# Side-chain replacements in a minibinder against an anti-sigma factor antagonist

## The starting design

The starting design was a three-helix minibinder of 89 residues, modelled against an anti-sigma factor antagonist from Planosporangium.

Starting binder: MSDFDWLYDFIEEISEGKSDEEILEILSQRLKLAKEELEELEEEMRESDSDNEEVRRDYEIIAEFYRELSSLYVEVRERYRRRRARRRR

Target: MKLAYVVDRSNGETTIVLAGEVDETTNDQLRHVLFDAVSERPKRLTVDLRGLIFLDSGGIGTLVAVRRAAIERRCRFRVTRPQGQVLRVLTVAGVLTALTAADSAREAGGGIGAASGI

All structures and binding outcomes described here were computed predictions, with no affinity measurements behind them.

Binder helix 1 laid W6 and F10 on a largely nonpolar patch formed by target I60, G61, V64, V95 and A98. Helix 2 met target G94 through R30, and target R88 and V92 through E37. Helix 3 set I61, I62 and F65 against the surface around target V89, while R57 and D58 formed salt bridges with target E21 and R88, respectively.

Each variant was compared with the baseline, the best design up to that point. Residues belong to the binder unless labelled as the target's.

## The nonpolar face and its borders

The first variant combined W6M and I61W and was expected to hurt binding. M6 reached target G61 and A65 but gave up target I60, V64 and V95, while W61 traded target F54 and D56 for target S57 and I60. Losing the broad indole ring at position 6 was a plausible cost, although neither replacement was tested alone.

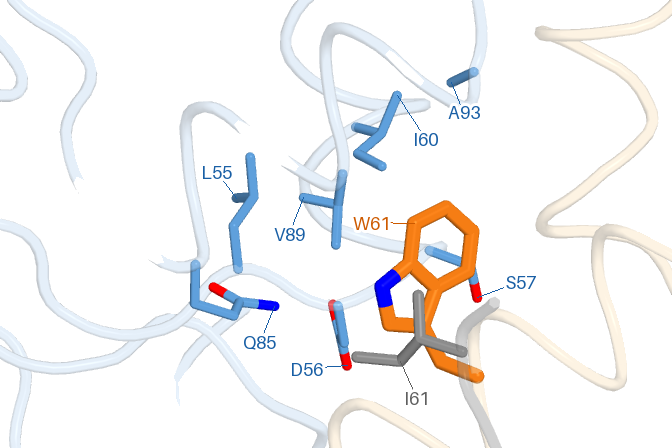
I61W is shown with the old side chain in gray, the new in orange, and target residues including S57, I60 and V89 in blue. Dashes in these pictures mark polar contacts in a single prediction; only those that persist from model to model count as bonds in the text.

R57I, in helix 3, was also predicted to hurt. Isoleucine still lay against target F54 but could not replace the salt bridge to target E21, and I61 lost touch with target V89. Nonpolar contact alone appeared insufficient here.

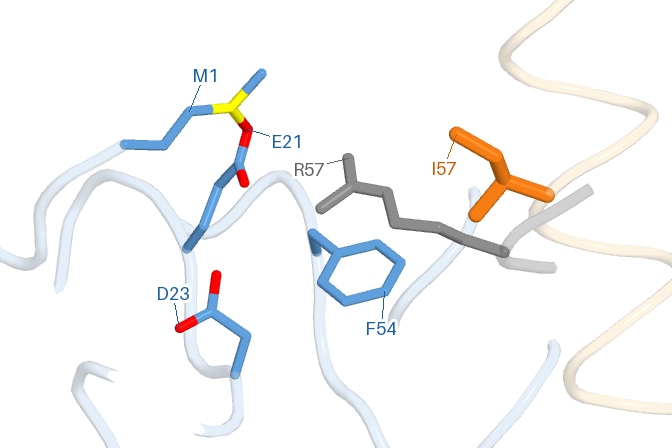
R57I beside target E21, D23 and F54.

R30S, in helix 2, was expected to make little difference and was not kept. Arginine had rested on target G94, whereas serine only grazed target V92, and D58 lost its hydrogen bond to target Q85. Neither interaction seemed essential.

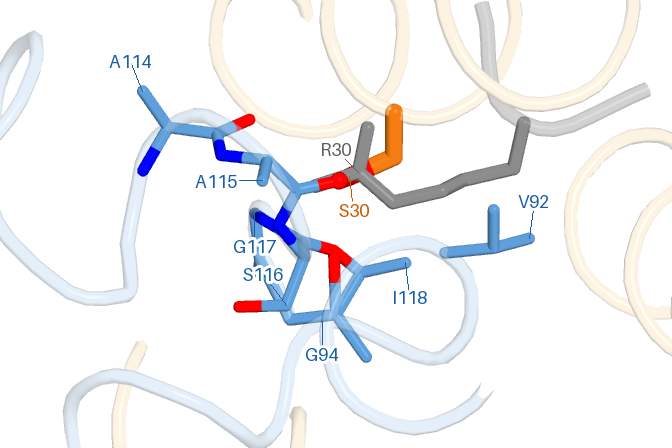
R30S near target V92, G94 and I118.

Together, F10I, R30S and L69V were expected to hurt severely. F10 had covered target V95 and A98, and L69 had brushed target V92, but the variant could not be placed reliably enough to read new contacts. Since R30S alone was tolerated, suspicion fell on the smaller side chains at 10 and 69, or on the combination.

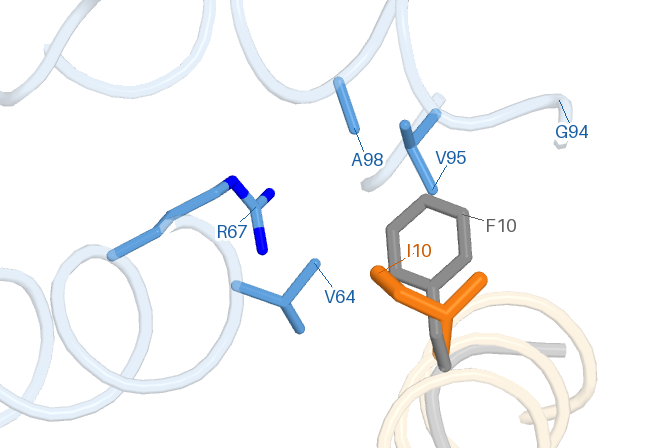
F10I with target V64, V95 and A98.

D58Q left predicted binding about level, and the baseline stood. Glutamine stayed against target Q85 without the hydrogen bond or the salt bridge to target R88, suggesting that this helix 3 position did not need a charge.

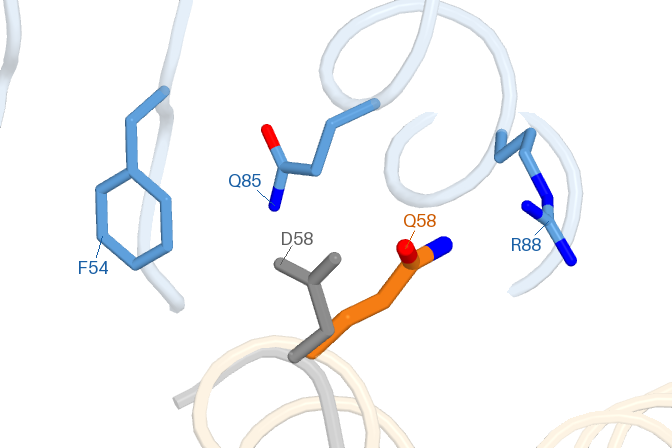
D58Q beside target Q85 and R88.

The pair F10Y and V55L was expected to help and became the baseline. Y10 kept an aromatic ring on target V95 but left target A98; position 55 had no lasting target contact before or after. Elsewhere, W6 and the D3 backbone gained hydrogen bonds to target S57, F65 replaced I61 on target V89, and D58 lost its hydrogen bond to target Q85. The gain may have reflected this resettling, but could not be assigned to either replacement.

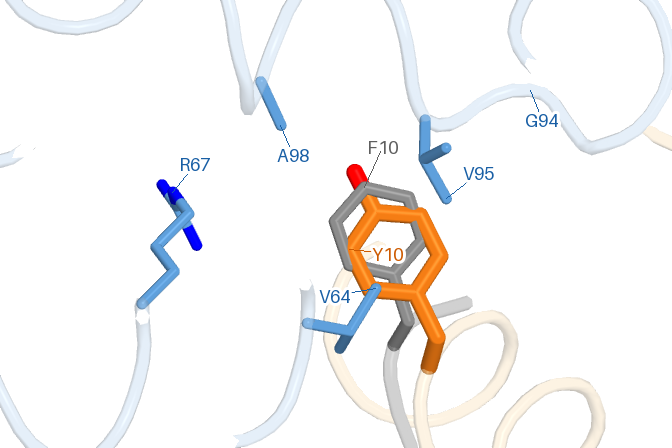
F10Y with target V64, V95 and A98.

E37T, in helix 2, was predicted to help and was carried forward. In this baseline E37 no longer formed a salt bridge with target R88, and threonine preserved its packing against target R88 and V92. L33 also gained contact with target V92, so the shorter side chain may have let the helix sit more snugly.

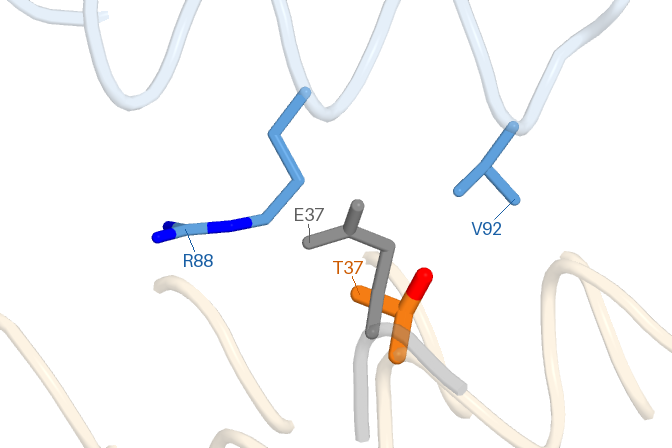
E37T beside target R88 and V92.

## Helices 1 and 3 around target F54 and S57

W6R was expected to hurt greatly. Tryptophan had covered target I60, G61, V64 and V95 while hydrogen bonding to target S57. Arginine instead paired with target D28, touched target G58 and lay near the like charge of target R31. The binder shifted, and D3 and F4 lost their hold on target S57. New interactions, including a salt bridge from E16 to target R68, apparently could not make up for removing the ring from its nonpolar patch.

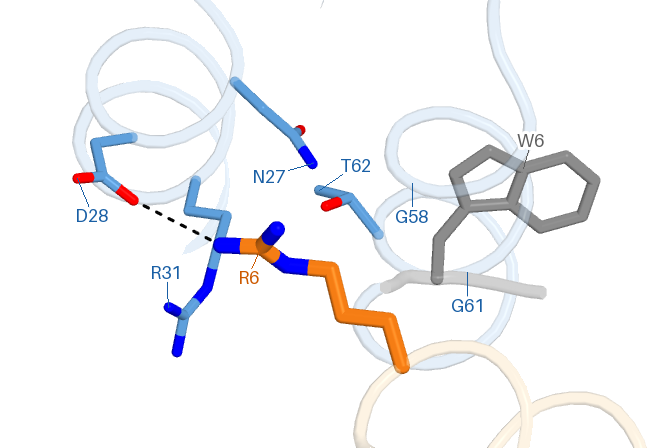
W6R near target D28, R31 and G58, with the old binder superimposed on the new pose.

The prediction for I61K was that it would hurt. Isoleucine had touched target F54 and D56, while lysine kept only the former and made no salt bridge with the aspartate. A branched, nonpolar side chain probably fitted this spot better than a flexible, charged one.

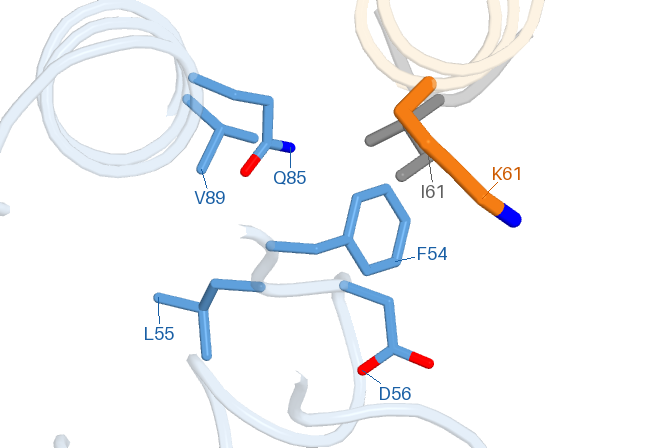
I61K beside target F54, D56 and V89.

F65V, one turn further along helix 3, was likewise expected to hurt. The phenyl ring had spanned target S57, I60, V89 and A93, but valine scarcely reached target V92 and A93, and W6 lost target V95. Valine seemed too short to fill the space.

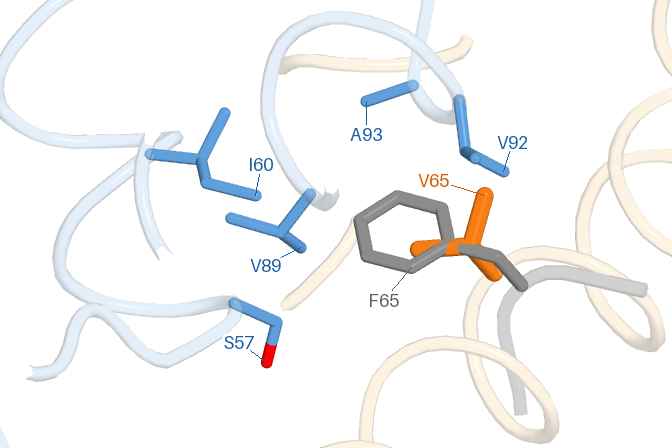
F65V among target S57, I60, V89, V92 and A93.

Combining F4H with R57K was predicted to hurt. H4 did not maintain the contact F4 had made with target S57, and K57 stayed on target F54 without bridging to target E21. Either loss could have contributed.

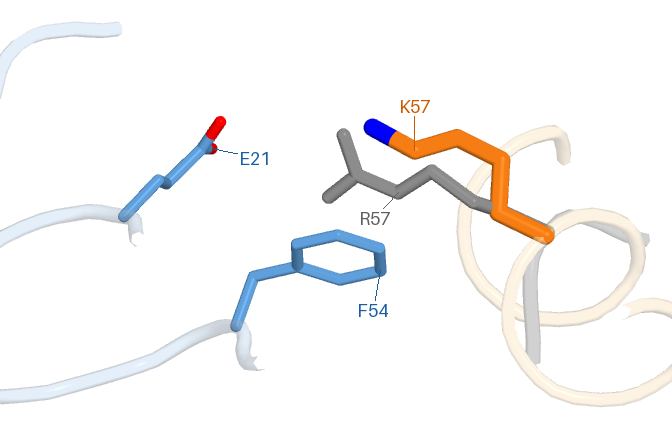
R57K, from the paired variant, beside target E21 and F54.

## Helices 2 and 3, from target E21 to V92

A variant carrying L33T, E47A and D58M was expected to hurt. T33 retained target V92 but released target T91, and position 47 had no stable target contact in either form. M58 lay against target Q85 and R88, while E40 took over its salt bridge, and F65 lost target V89. These contacts did not single out a cause.

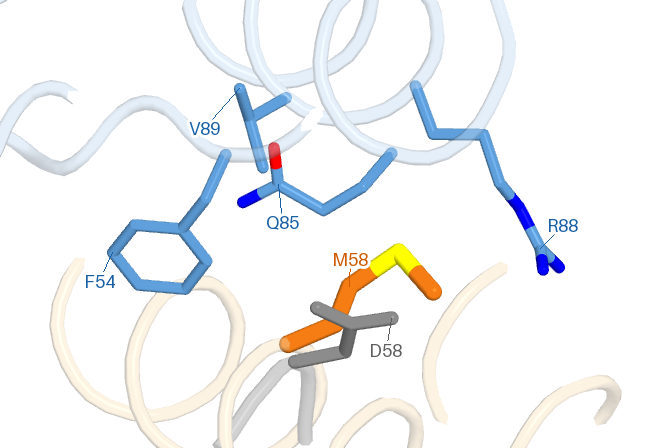
D58M, from the triple variant, near target Q85, R88 and V89.

On its own, R57K was still predicted to hurt. Lysine again kept target F54 and lost the salt bridge to target E21, and F65 slipped off target V89. Positive charge was evidently not enough; the reach and hydrogen-bonding geometry of arginine's guanidinium group probably mattered.

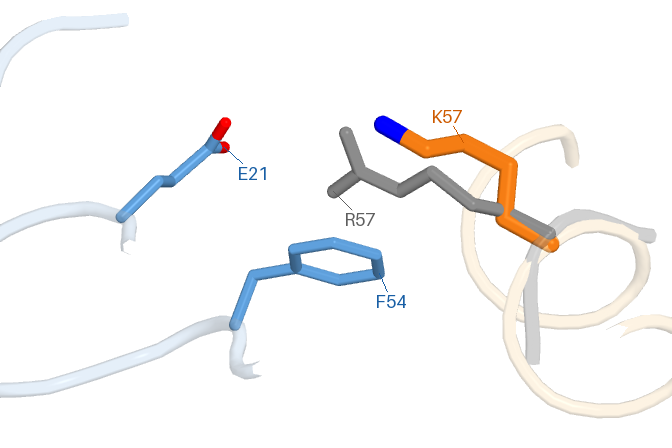
R57K beside target E21 and F54.

R57Y was expected to hurt by a wide margin. Tyrosine, like isoleucine and lysine, touched target F54 without pairing with target E21. In addition, F65 lost target S57 and V89, and L41 lost target R88, a wider disturbance that may explain the larger penalty.

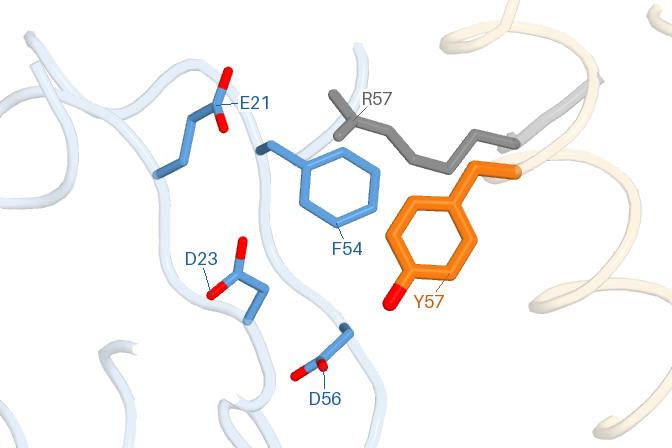
R57Y with target E21, D23, F54 and D56.

L33T alone was expected to help, and it entered the baseline. The smaller side chain gave up target T91 but held target V92, which F65 now reached as well, perhaps because there was more room. The earlier triple variant's penalty therefore seemed to arise from its other replacements or from their combination.

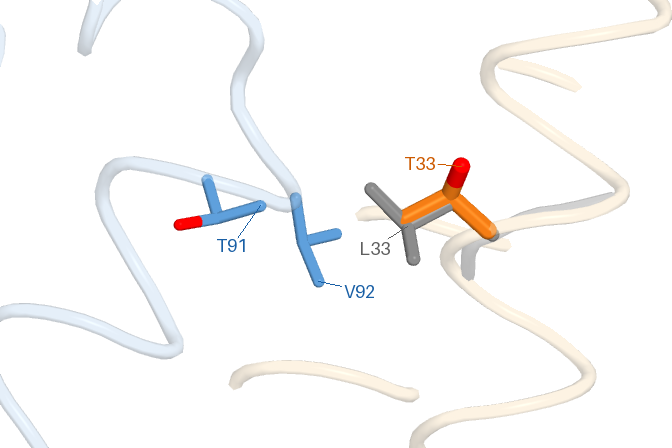
L33T beside target T91 and V92.

## The rim of the interface and helix 3

D3A, M45I and L69F were jointly predicted to help, and all were kept. A3 preserved the hydrogen bond to target S57, which used the backbone and so needed no aspartate. Position 45 made no persistent target contact either way. Where L69 had only skimmed target V92, F69 settled on target A93, and Y10 gained target V64, although W6 lost target A93. Added aromatic packing was a reasonable explanation, but no variant isolated it.

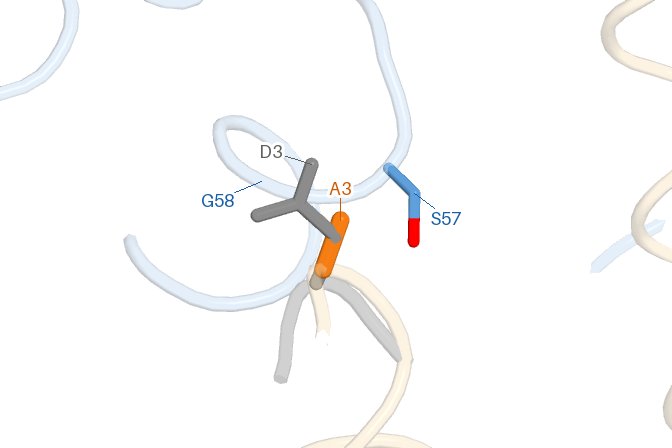
D3A beside target S57 and G58.

E13K with I61P was expected to hurt. E13, initially paired with target R67, now bridged to target R68, and lysine reduced this to a glancing contact between like charges. P61 kept target F54 but lost target D56, and the salt bridge from E44 to target R88 disappeared. Proline, lacking a backbone amide hydrogen, may also have distorted helix 3.

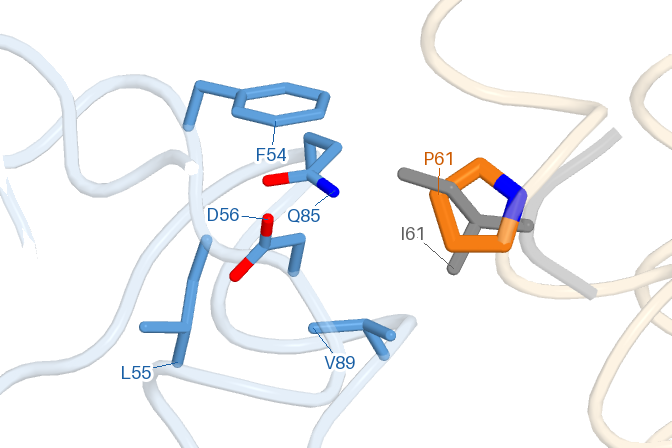
I61P near target F54, D56 and V89.

D58M alone was expected neither to help nor to hurt, and was not adopted. Methionine rested on target Q85 and R88, and a new salt bridge from E40 to target R88 possibly offset the one removed. T37 lost target R88 and F65 lost target V89 without evident cost. This raised suspicion of E47A in the earlier triple variant, although the baselines differed.

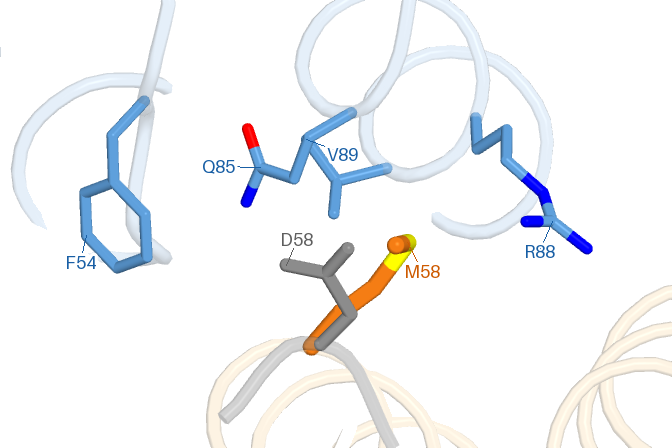
D58M beside target F54, Q85 and R88.

E13Q brought no appreciable predicted change, so E13 stayed. Glutamine replaced the salt bridge to target R68 with a marginal contact. The bridge thus seemed dispensable, pointing to the proline or the outright charge reversal as the likelier problem in the E13K and I61P pair.

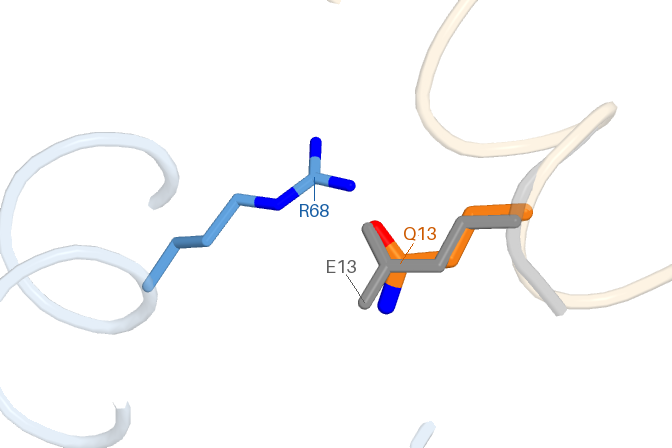
E13Q beside target R68.

## The interface as a whole

The best design carried D3A, F10Y, L33T, E37T, M45I, V55L and L69F. It was predicted to bind far better than the starting design, and its interface was modelled with confidence.

Final binder: MSAFDWLYDYIEEISEGKSDEEILEILSQRLKTAKETLEELEEEIRESDSDNEELRRDYEIIAEFYREFSSLYVEVRERYRRRRARRRR

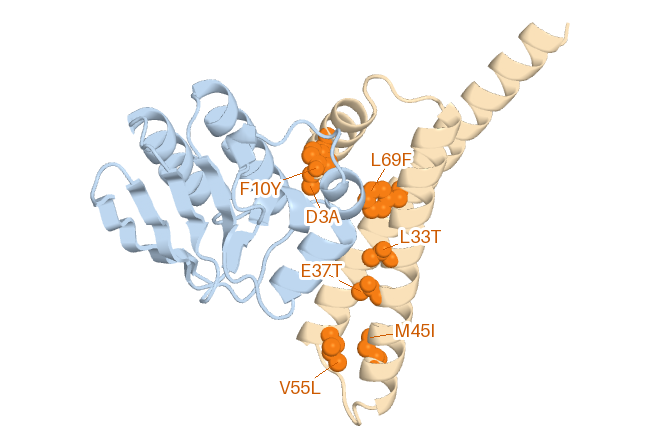
The whole final complex, with the target in pale blue, the binder in pale orange and side chains that differ from the start as orange spheres.

The predictions favored large aromatic side chains across the target's nonpolar face: W6 over target I60, G61, V64 and V95, with hydrogen bonding to target S57, and F65 over target I60, V89, V92 and A93. Y10 and F69 extended this surface, though both arrived alongside other replacements. Nearby, the preferred residues were arginine at 57 to reach target E21, isoleucine at 61 against target F54, and compact threonines at 33 and 37 beside target V92.

Positions 13, 30 and 58 tolerated the uncharged replacements tried. The predictions argued against placing a positive charge at 6 or 61, shrinking F65, or exchanging R57 even for lysine. Less directly, they also disfavored proline within helix 3 and smaller aliphatic side chains at 10 and 69.